Researcher: The target is an RNA polymerase sigma-70 factor (ECF subfamily) from Chitinophagaceae: MVNALHNEQELLDRLASGDPDAFTIIFNHYWPRIFSSMLVISKSPSIAEDIAQEIFARLWKDREKATAIRDLSAYLFIAARNKVLNSLSRMDVETAYRNYILHKESGKTDQVTYQELDKLVQEGVQQLSPQQQRAFRLSRLDGLTHEQIAAEMQISRATVKEHIVKALATLRQHLKAHGYSSMYVILFGIIFG

The starting minibinder is: SQYRSMFKLYKKIFKDESKEFVIENIKKGFKQFPNKEDLIKELEELDEDKDPIVKEILDYLKN

Computed backbone of the complex, before any changes:
């Protein structure tokens, strides 16, 4: 289970100032989680290693912008998932199928991109109620906990959970109905959960 | 492993810094691990090429 660091915003402010100690604390906490997640998606330790390396190198390179990060966990996981998806769309699709479970689909090679997934997700969000949309965005894009969302929206944590569960179900159905590949449902589950 | 990844990453992102700066930051990262014996074992496996940075870190950990 992924836990946020204590004083995460302080660490991000220190990182933005070029403090390597802050970078080391962030790396030690998040690297195992990023690597494990990428290993599940890619089925390749070498690909997972390369992606994790690139994500943290990019975090250091762009460290001056770190104060704008509101949820470091979400930022890192979104960046990593985008990277693996771009790698899959550039890799031989037949090789990607061997390394990732999609054995029930047609035999055709499908090109799947994050931009098309994002377009389908945004279309599905239009079908959500206003409260479902807000809970989904706060949870999955802004990285707030159910308790934080409940306080923000002035509703119970149980109601927040219900909104998110319904939002995810609606989005999965939209992707199934309108995506040209069932891979979009699988990728949605990996990225947004 | 996380240790091999930290070593490779820090050499890359701090390539314009002194060797001493790189070693110091790697040492700080390793201090947070309670299982020092596993770290030594993994670094010894990594040191087939006799990297001076790995050797210095091993000396520190075994001291």
């Amino acid at each position: 289970m992924v836990n946020a660091l204590h004083n995460e915003q302080e660490l991000l402010d220190r990182l933005a100032s070029g403090d390597p100690d802050a970078f080391t604390i962030i790396f030690n906490h998040y690297w195992p989680r990023i690597f494990s997640s990428m290993l599940v998606i890619s089925k390749s330790p070498s690909i997972a290693e390369d992606i994790a390396q690139e994500i943290f190198a990019r975090l250091w390179k762009d460290r001056e912008k770190a104060t704008a990060i509101r949820d470091l966990s979400a930022y890192l996981f979104i960046a990593a998932r985008n990277k693996v998806l771009n790698s899959l769309s550039r890799m031989d699709v037949e090789t990607a199928y061997r390394n990732y479970i999609l054995h029930k689909e047609s035999g055709k090679t499908d090109q799947v991109t994050y931009q098309e997934l994002d377009k389908l997700v945004q279309e599905g969000v239009q079908q959500l109620s206003p409260q479902q949309q807000r809970a989904f965005r706060l949870s999955r894009l802004d990285g707030l906990t159910h308790e934080q969302i409940a306080a923000e929206m002035q509703i119970s944590r149980a109601t927040v959970k219900e909104h998110i569960v319904k939002a995810l179900a609606t989005l999965r159905q939209h992707l199934k109905a309108h995506g040209y590949s069932s891979m979009y449902v699988i990728l949605f589950g990996i990225i947004f959960g | 492993s996380q240790y091999r990844s930290m070593f490779k990453l820090y050499k890359k992102i701090f390539k314009d810094e002194s060797k001493e700066f790189v070693i110091e930051n790697i040492k700080k990262g390793f201090k947070q691990f309670p299982n020092k014996e596993d770290l030594i074992k993994e670094l010894e496996e990594l040191d087939e090429d006799k990297d001076p940075i790995v050797k210095e870190i091993l000396d520190y950990l075994k001291n």

Modeller: All structures and binding effects here are computed predictions, not measurements.

Researcher: Rank a variant with Q to A at position 2, L to Q at 9 and I to A at 13 against the start.

Modeller: The start is predicted to bind far more strongly. On the binder's first helix, L9 and I13 cover a greasy target patch including F23 and A57, while Q2 hydrogen-bonds to target N28. The variant has no reliable placement, plausibly because polar glutamine and tiny alanine cover that patch poorly.

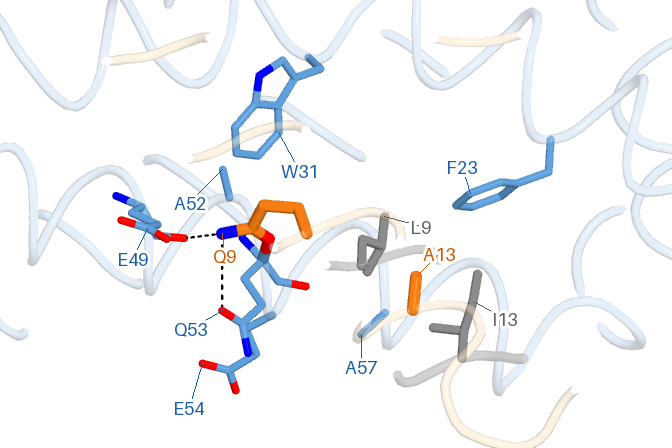
L to Q at 9 and I to A at 13 near target F23, Q53 and A57, with old side chains gray, new ones orange and the target blue. Throughout, dashed lines are the polar contacts of just the one model drawn; the text counts only contacts that most of the models share.

Researcher: Which way does binding move with L to Y at position 9 and I to Y at 13?

Modeller: Sharply downward in the prediction, with no clear binding mode. The original side chains fit against target F56, A57 and W60, where two bulky tyrosines may lack room.

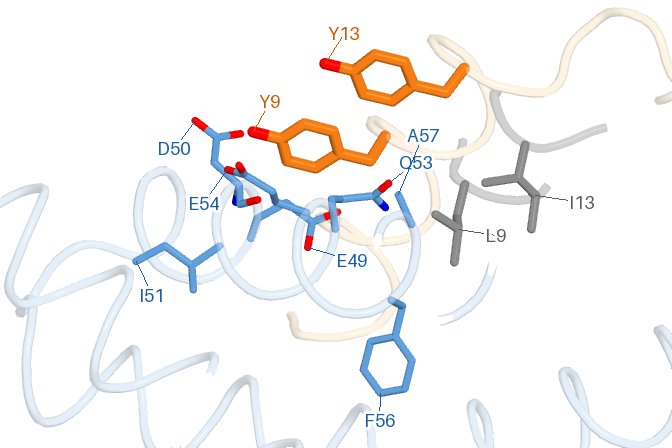
Tyrosines at 9 and 13, overlaid on the earlier pose, near target Q53, F56 and A57.

Researcher: Do Y to L at position 10, F to L at 14 and F to N at 33 affect binding?

Modeller: They seem to: predicted binding weakens greatly, and the pose becomes uncertain. Binder Y10 lies against target F23 and T24, and binder F14 against target W60. Leucines may not replace those broad rings. The binder's F33, in a loop, has no lasting target contact.

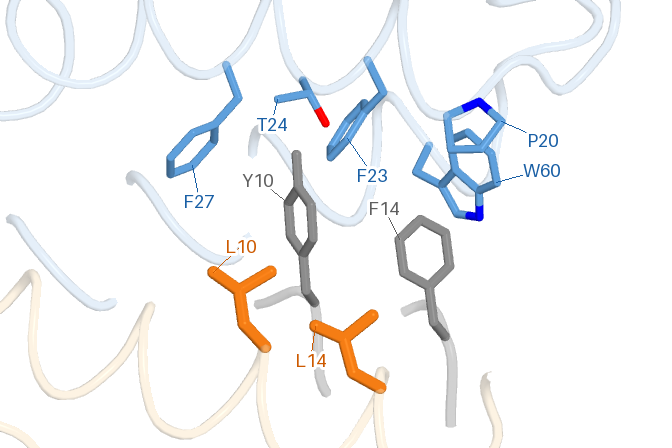
Leucines at 10 and 14, overlaid on the earlier pose, near target F23, T24 and W60.

Researcher: How would binding shift with V to I at position 22 and D to E at 38?

Modeller: It would probably strengthen, so this becomes the current lead. Neither position, in the second and third helices, consistently touches the target before or after. Elsewhere, binder S5 gains hydrogen bonds to target W31 and Q53, and binder F14 reaches target P20. Any effect is presumably indirect.

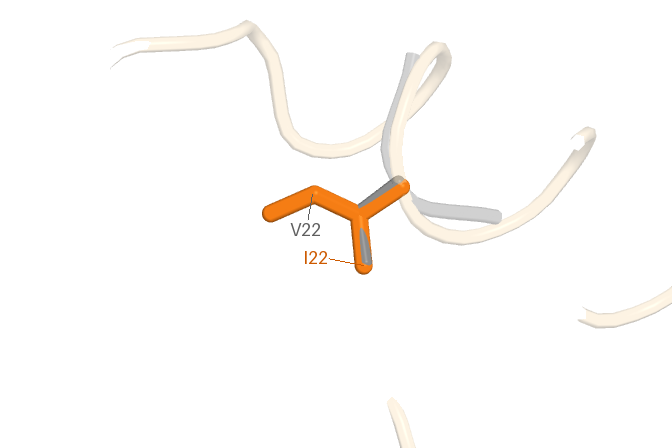
V to I at 22, with no target residue close enough to draw.

Researcher: Do S to G at position 5 and Y to F at 10 strengthen or weaken the complex?

Modeller: They weaken the modelled complex, leaving its geometry unclear. Both remove hydroxyls: binder S5 bonds to target W31, E49 and Q53, and binder Y10 to target T24. Glycine may also loosen the helix, but the two effects are not separated.

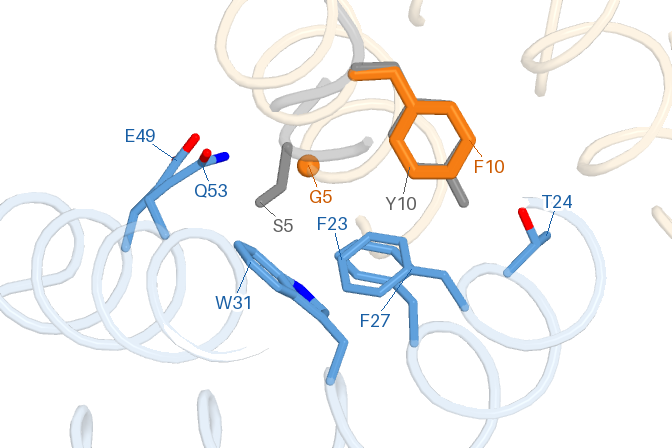
Glycine at 5 and phenylalanine at 10 near target T24, W31, E49 and Q53.

Researcher: Which binds better, the current lead or a variant with Q to S at position 2 and N to L at 25?

Modeller: The current lead, by a wide predicted margin. Binder Q2 reaches target N28, W31 and P32, and N25 on the second helix rests on target P20. The variant finds no convincing pose; serine may be too short to stand in for glutamine.

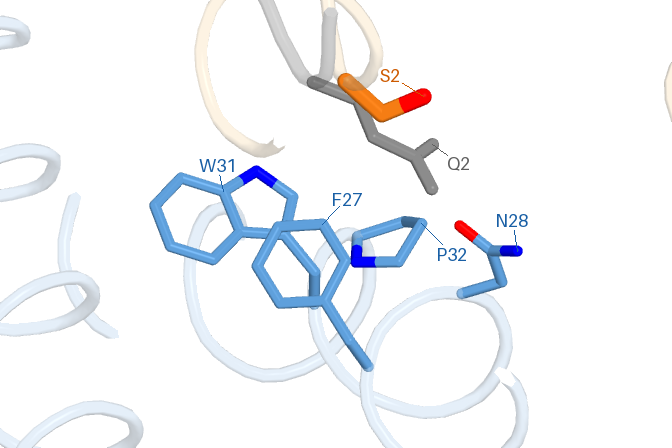
Q to S at 2 near target N28, W31 and P32.

Researcher: Where does binding go with Q to S at position 2 and Y to F at 10?

Modeller: Far down, the prediction says, again without a dependable pose. Shortening binder Q2 puts its bond to target N28 at risk, and phenylalanine cannot hydrogen-bond to target T24. The recurrence of serine at 2 casts suspicion on it without isolating it.

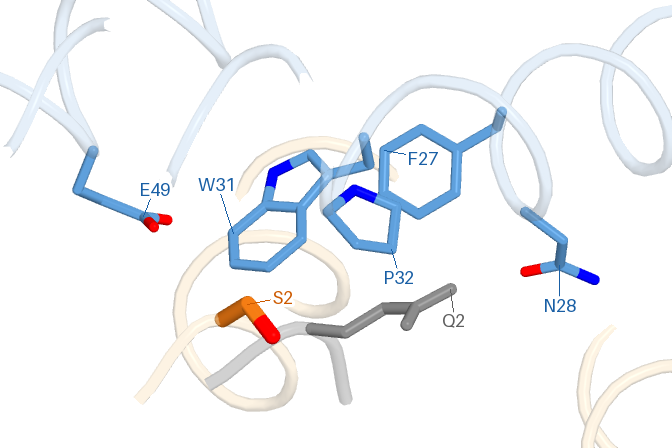
Q to S at 2, overlaid on the earlier pose, near target N28, W31 and P32.

Researcher: Is binding affected by Y to L at position 10, F to I at 21 and N to S at 25?

Modeller: Apparently: it is predicted to be much weaker, with the placement unresolved. Binder Y10 covers target F23, while binder F21 and N25 meet target P20. All three shrink, which may leave too little surface in contact.

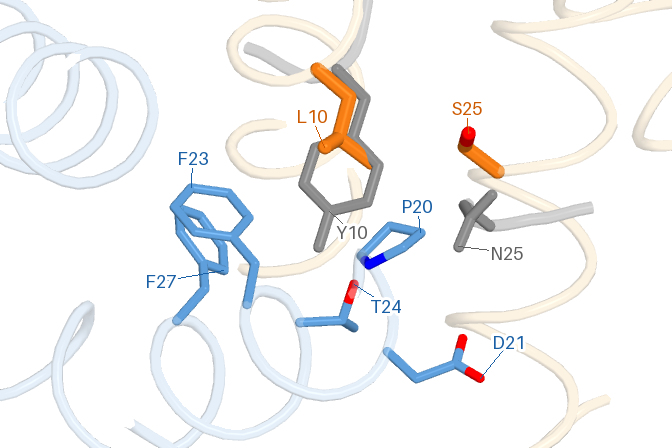
Leucine at 10 and serine at 25 near target P20, F23 and T24.

Researcher: What would S to T at position 5, Y to F at 10 and F to V at 21 do?

Modeller: Binding would probably strengthen, and all three enter the current lead. Binder T5 keeps the bond to target E49 and packs against W31 and Q53, though it no longer bonds to those two. Binder F10 gives up the T24 hydrogen bond but lies across target F23, T24 and F27, so the hydroxyl looks dispensable. Binder V21 still meets target P20. Meanwhile, binder Q2 moves from target N28 to bond with W31 and touch F35 and E49, and binder L9 leaves target F23. No substitution can take sole credit.

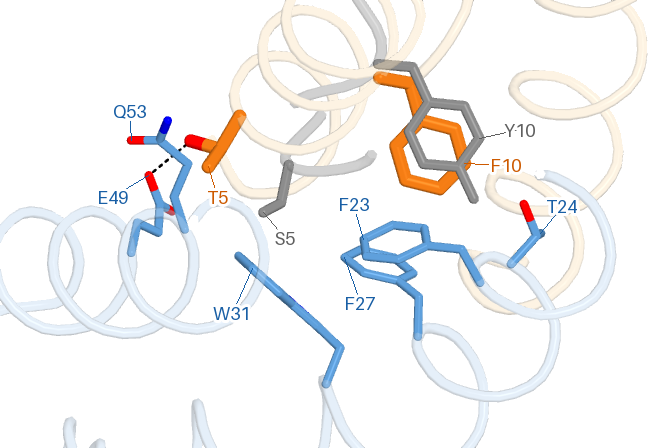
Threonine at 5 and phenylalanine at 10 near target F23, F27, W31 and E49.

Researcher: Is the complex stronger or weaker with K to H at position 28 and G to T at 29?

Modeller: Much weaker, as modelled, and no pose stands out. Binder K28 forms a salt bridge with target D21, which shorter, mostly neutral histidine is unlikely to keep. Binder G29 only grazes target T24 and N28, but threonine could crowd them.

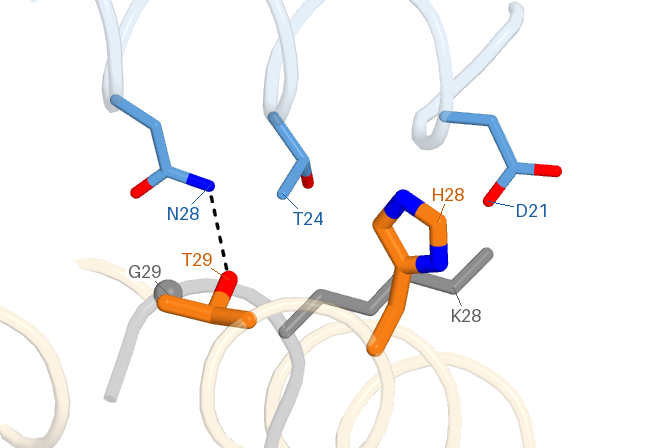
Histidine at 28 and threonine at 29 near target D21, T24 and N28.

Researcher: Rank Q to N at position 2 with T to S at 5 against the current lead.

Modeller: The current lead appears far stronger in the prediction. Binder S5 retains the bond to target E49. Binder N2, however, only brushes target W31, losing glutamine's bond there and its contacts with F35 and E49. That suggests length matters at position 2.

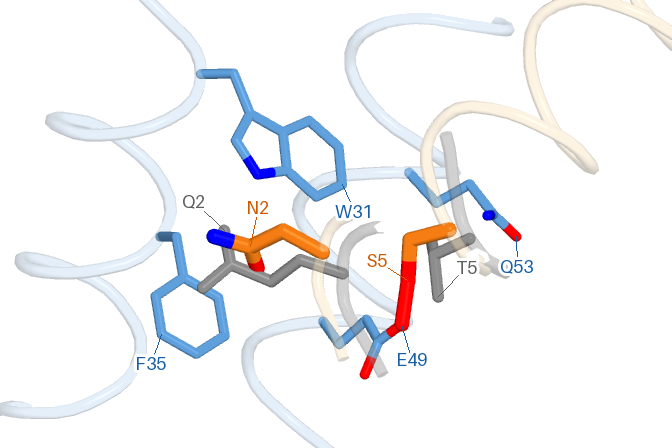
Serine at 5 and asparagine at 2 near target W31, F35 and E49.

Researcher: Which direction does binding take with S to H at position 1 and T to H at 5?

Modeller: Steeply downward, as computed, with no trustworthy pose. Binder S1 hardly meets target E49, but binder T5 bonds to it while nestling against target W31 and Q53. A histidine ring may not fit there.

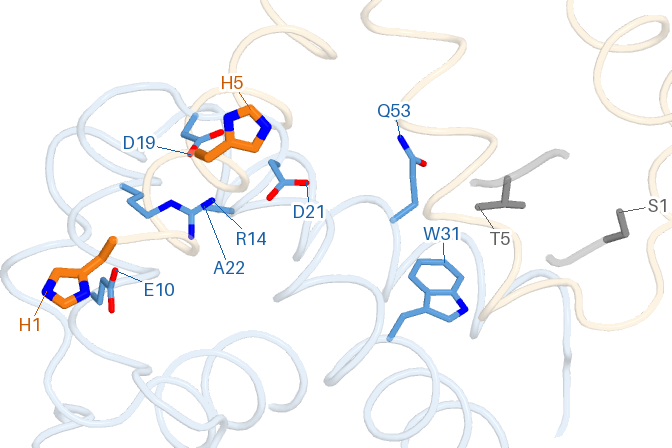
Histidines at 5 and 1, overlaid on the earlier pose, with target residues including W31 and Q53.

Researcher: Do F to L at position 10 and E to D at 17 change binding?

Modeller: They seem to: predicted binding falls a long way, and the docking is uncertain. Binder F10 spans target F23, T24 and F27, and the binder's loop residue E17 touches target P20. Every variant with leucine at 10 has fared badly, hinting that a ring is preferred.

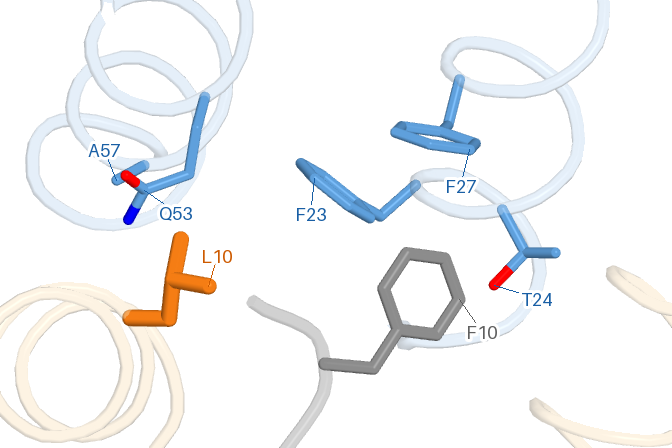
F to L at 10, overlaid on the earlier pose, near target F23, T24 and F27.

Researcher: How would binding respond to L to F at position 9 and F to Y at 10?

Modeller: It would likely weaken greatly, with no settled pose. Binder L9 sits among target F27, Q53 and A57. Earlier leads accommodate tyrosine at 10, so a ring crowding position 9 is the likelier cause.

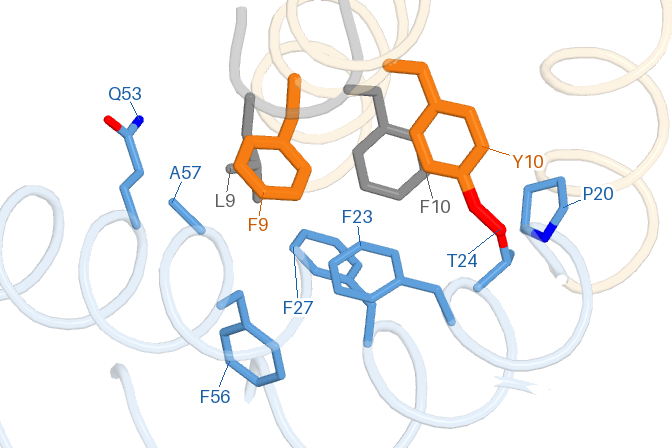
Phenylalanine at 9 and tyrosine at 10 near target F23, F27, Q53 and A57.

Researcher: Do V to L at position 21 and Q to V at 32 tighten or loosen the complex?

Modeller: They loosen the predicted complex greatly and leave its arrangement in doubt. Binder Q32, on the second helix, bonds to target N28 and touches target W31 and P32; valine's side chain cannot make that bond. Position 21, against target P20, has tolerated both phenylalanine and valine, so leucine seems less suspect.

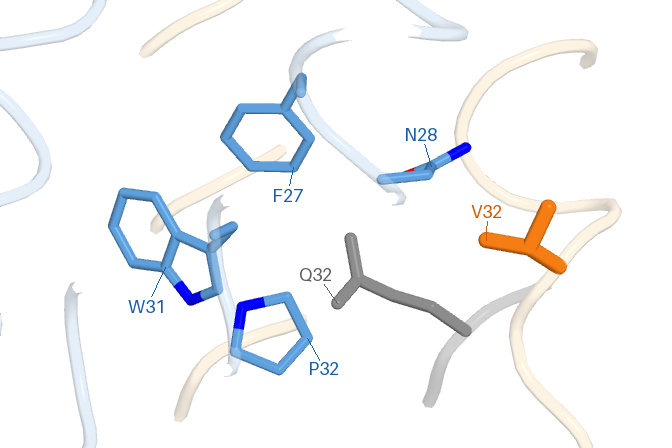
Q to V at 32 near target N28, W31 and P32.

Researcher: How does I to L at position 13 with Q to K at 32 compare with the current lead?

Modeller: The current lead is expected to bind far more strongly. Binder L13 keeps isoleucine's contacts with target F23, A57 and W60, but binder K32 loses all of glutamine's steady contacts, including the bond to target N28. Binder Q2 also trades packing against target F35 and E49 for W31. The losses point toward position 32.

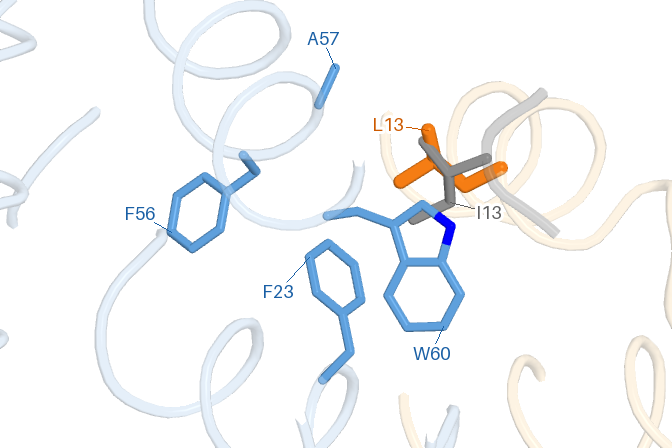
I to L at 13 near target F23, A57 and W60.

Researcher: Which way does binding move with Y to A at position 3 and I to V at 13?

Modeller: Upward in the prediction, so both are kept. Binder position 3 makes no steady target contact either way. Binder V13 preserves the packing against target F23, A57 and W60 and the backbone bond to W60. The contacts do not explain the gain.

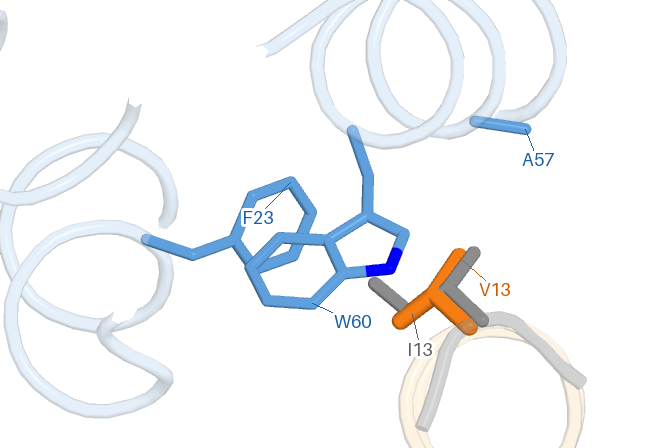
I to V at 13 near target F23, A57 and W60.

Researcher: Which design is best overall?

Modeller: That last variant, predicted to bind far better than the start, with a confidently modelled interface. It carries binder A3, T5, F10, V13, V21, I22 and E38: SQARTMFKLFKKVFKDESKEVIIENIKKGFKQFPNKEELIKELEELDEDKDPIVKEILDYLKN

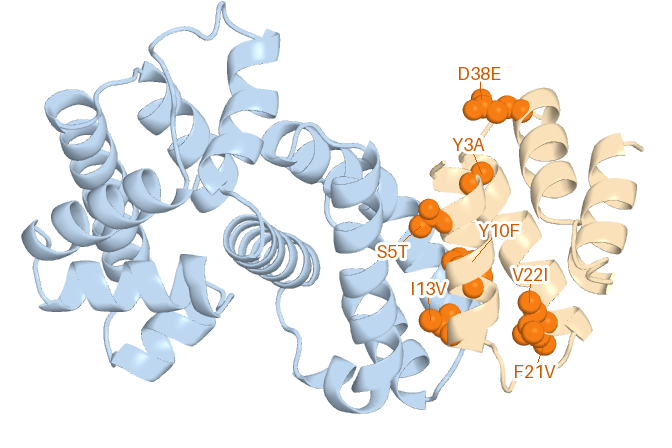
The final complex, with the target pale blue, the binder pale orange and the changed side chains as orange spheres.

Researcher: What does this target want from a binder?

Modeller: The predictions favor a hydrophobic face on the binder's first helix, covering target F23, F27, A57 and W60: methionine at 6, leucine at 9, phenylalanine at 10 and 14, and compact valine at 13. Binder E17, V21 and N25 gather around target P20.

At the rim, they favor glutamine at 2 for target W31, a small hydroxyl-bearing residue at 5 for E49, lysine at 28 for D21 and glutamine at 32 for N28. They disfavor shortening position 2, rings or polar groups at 9, leucine at 10, glycine or histidine at 5, and replacing binder K28 or Q32. Because substitutions always come in combinations here, each preference remains an inference.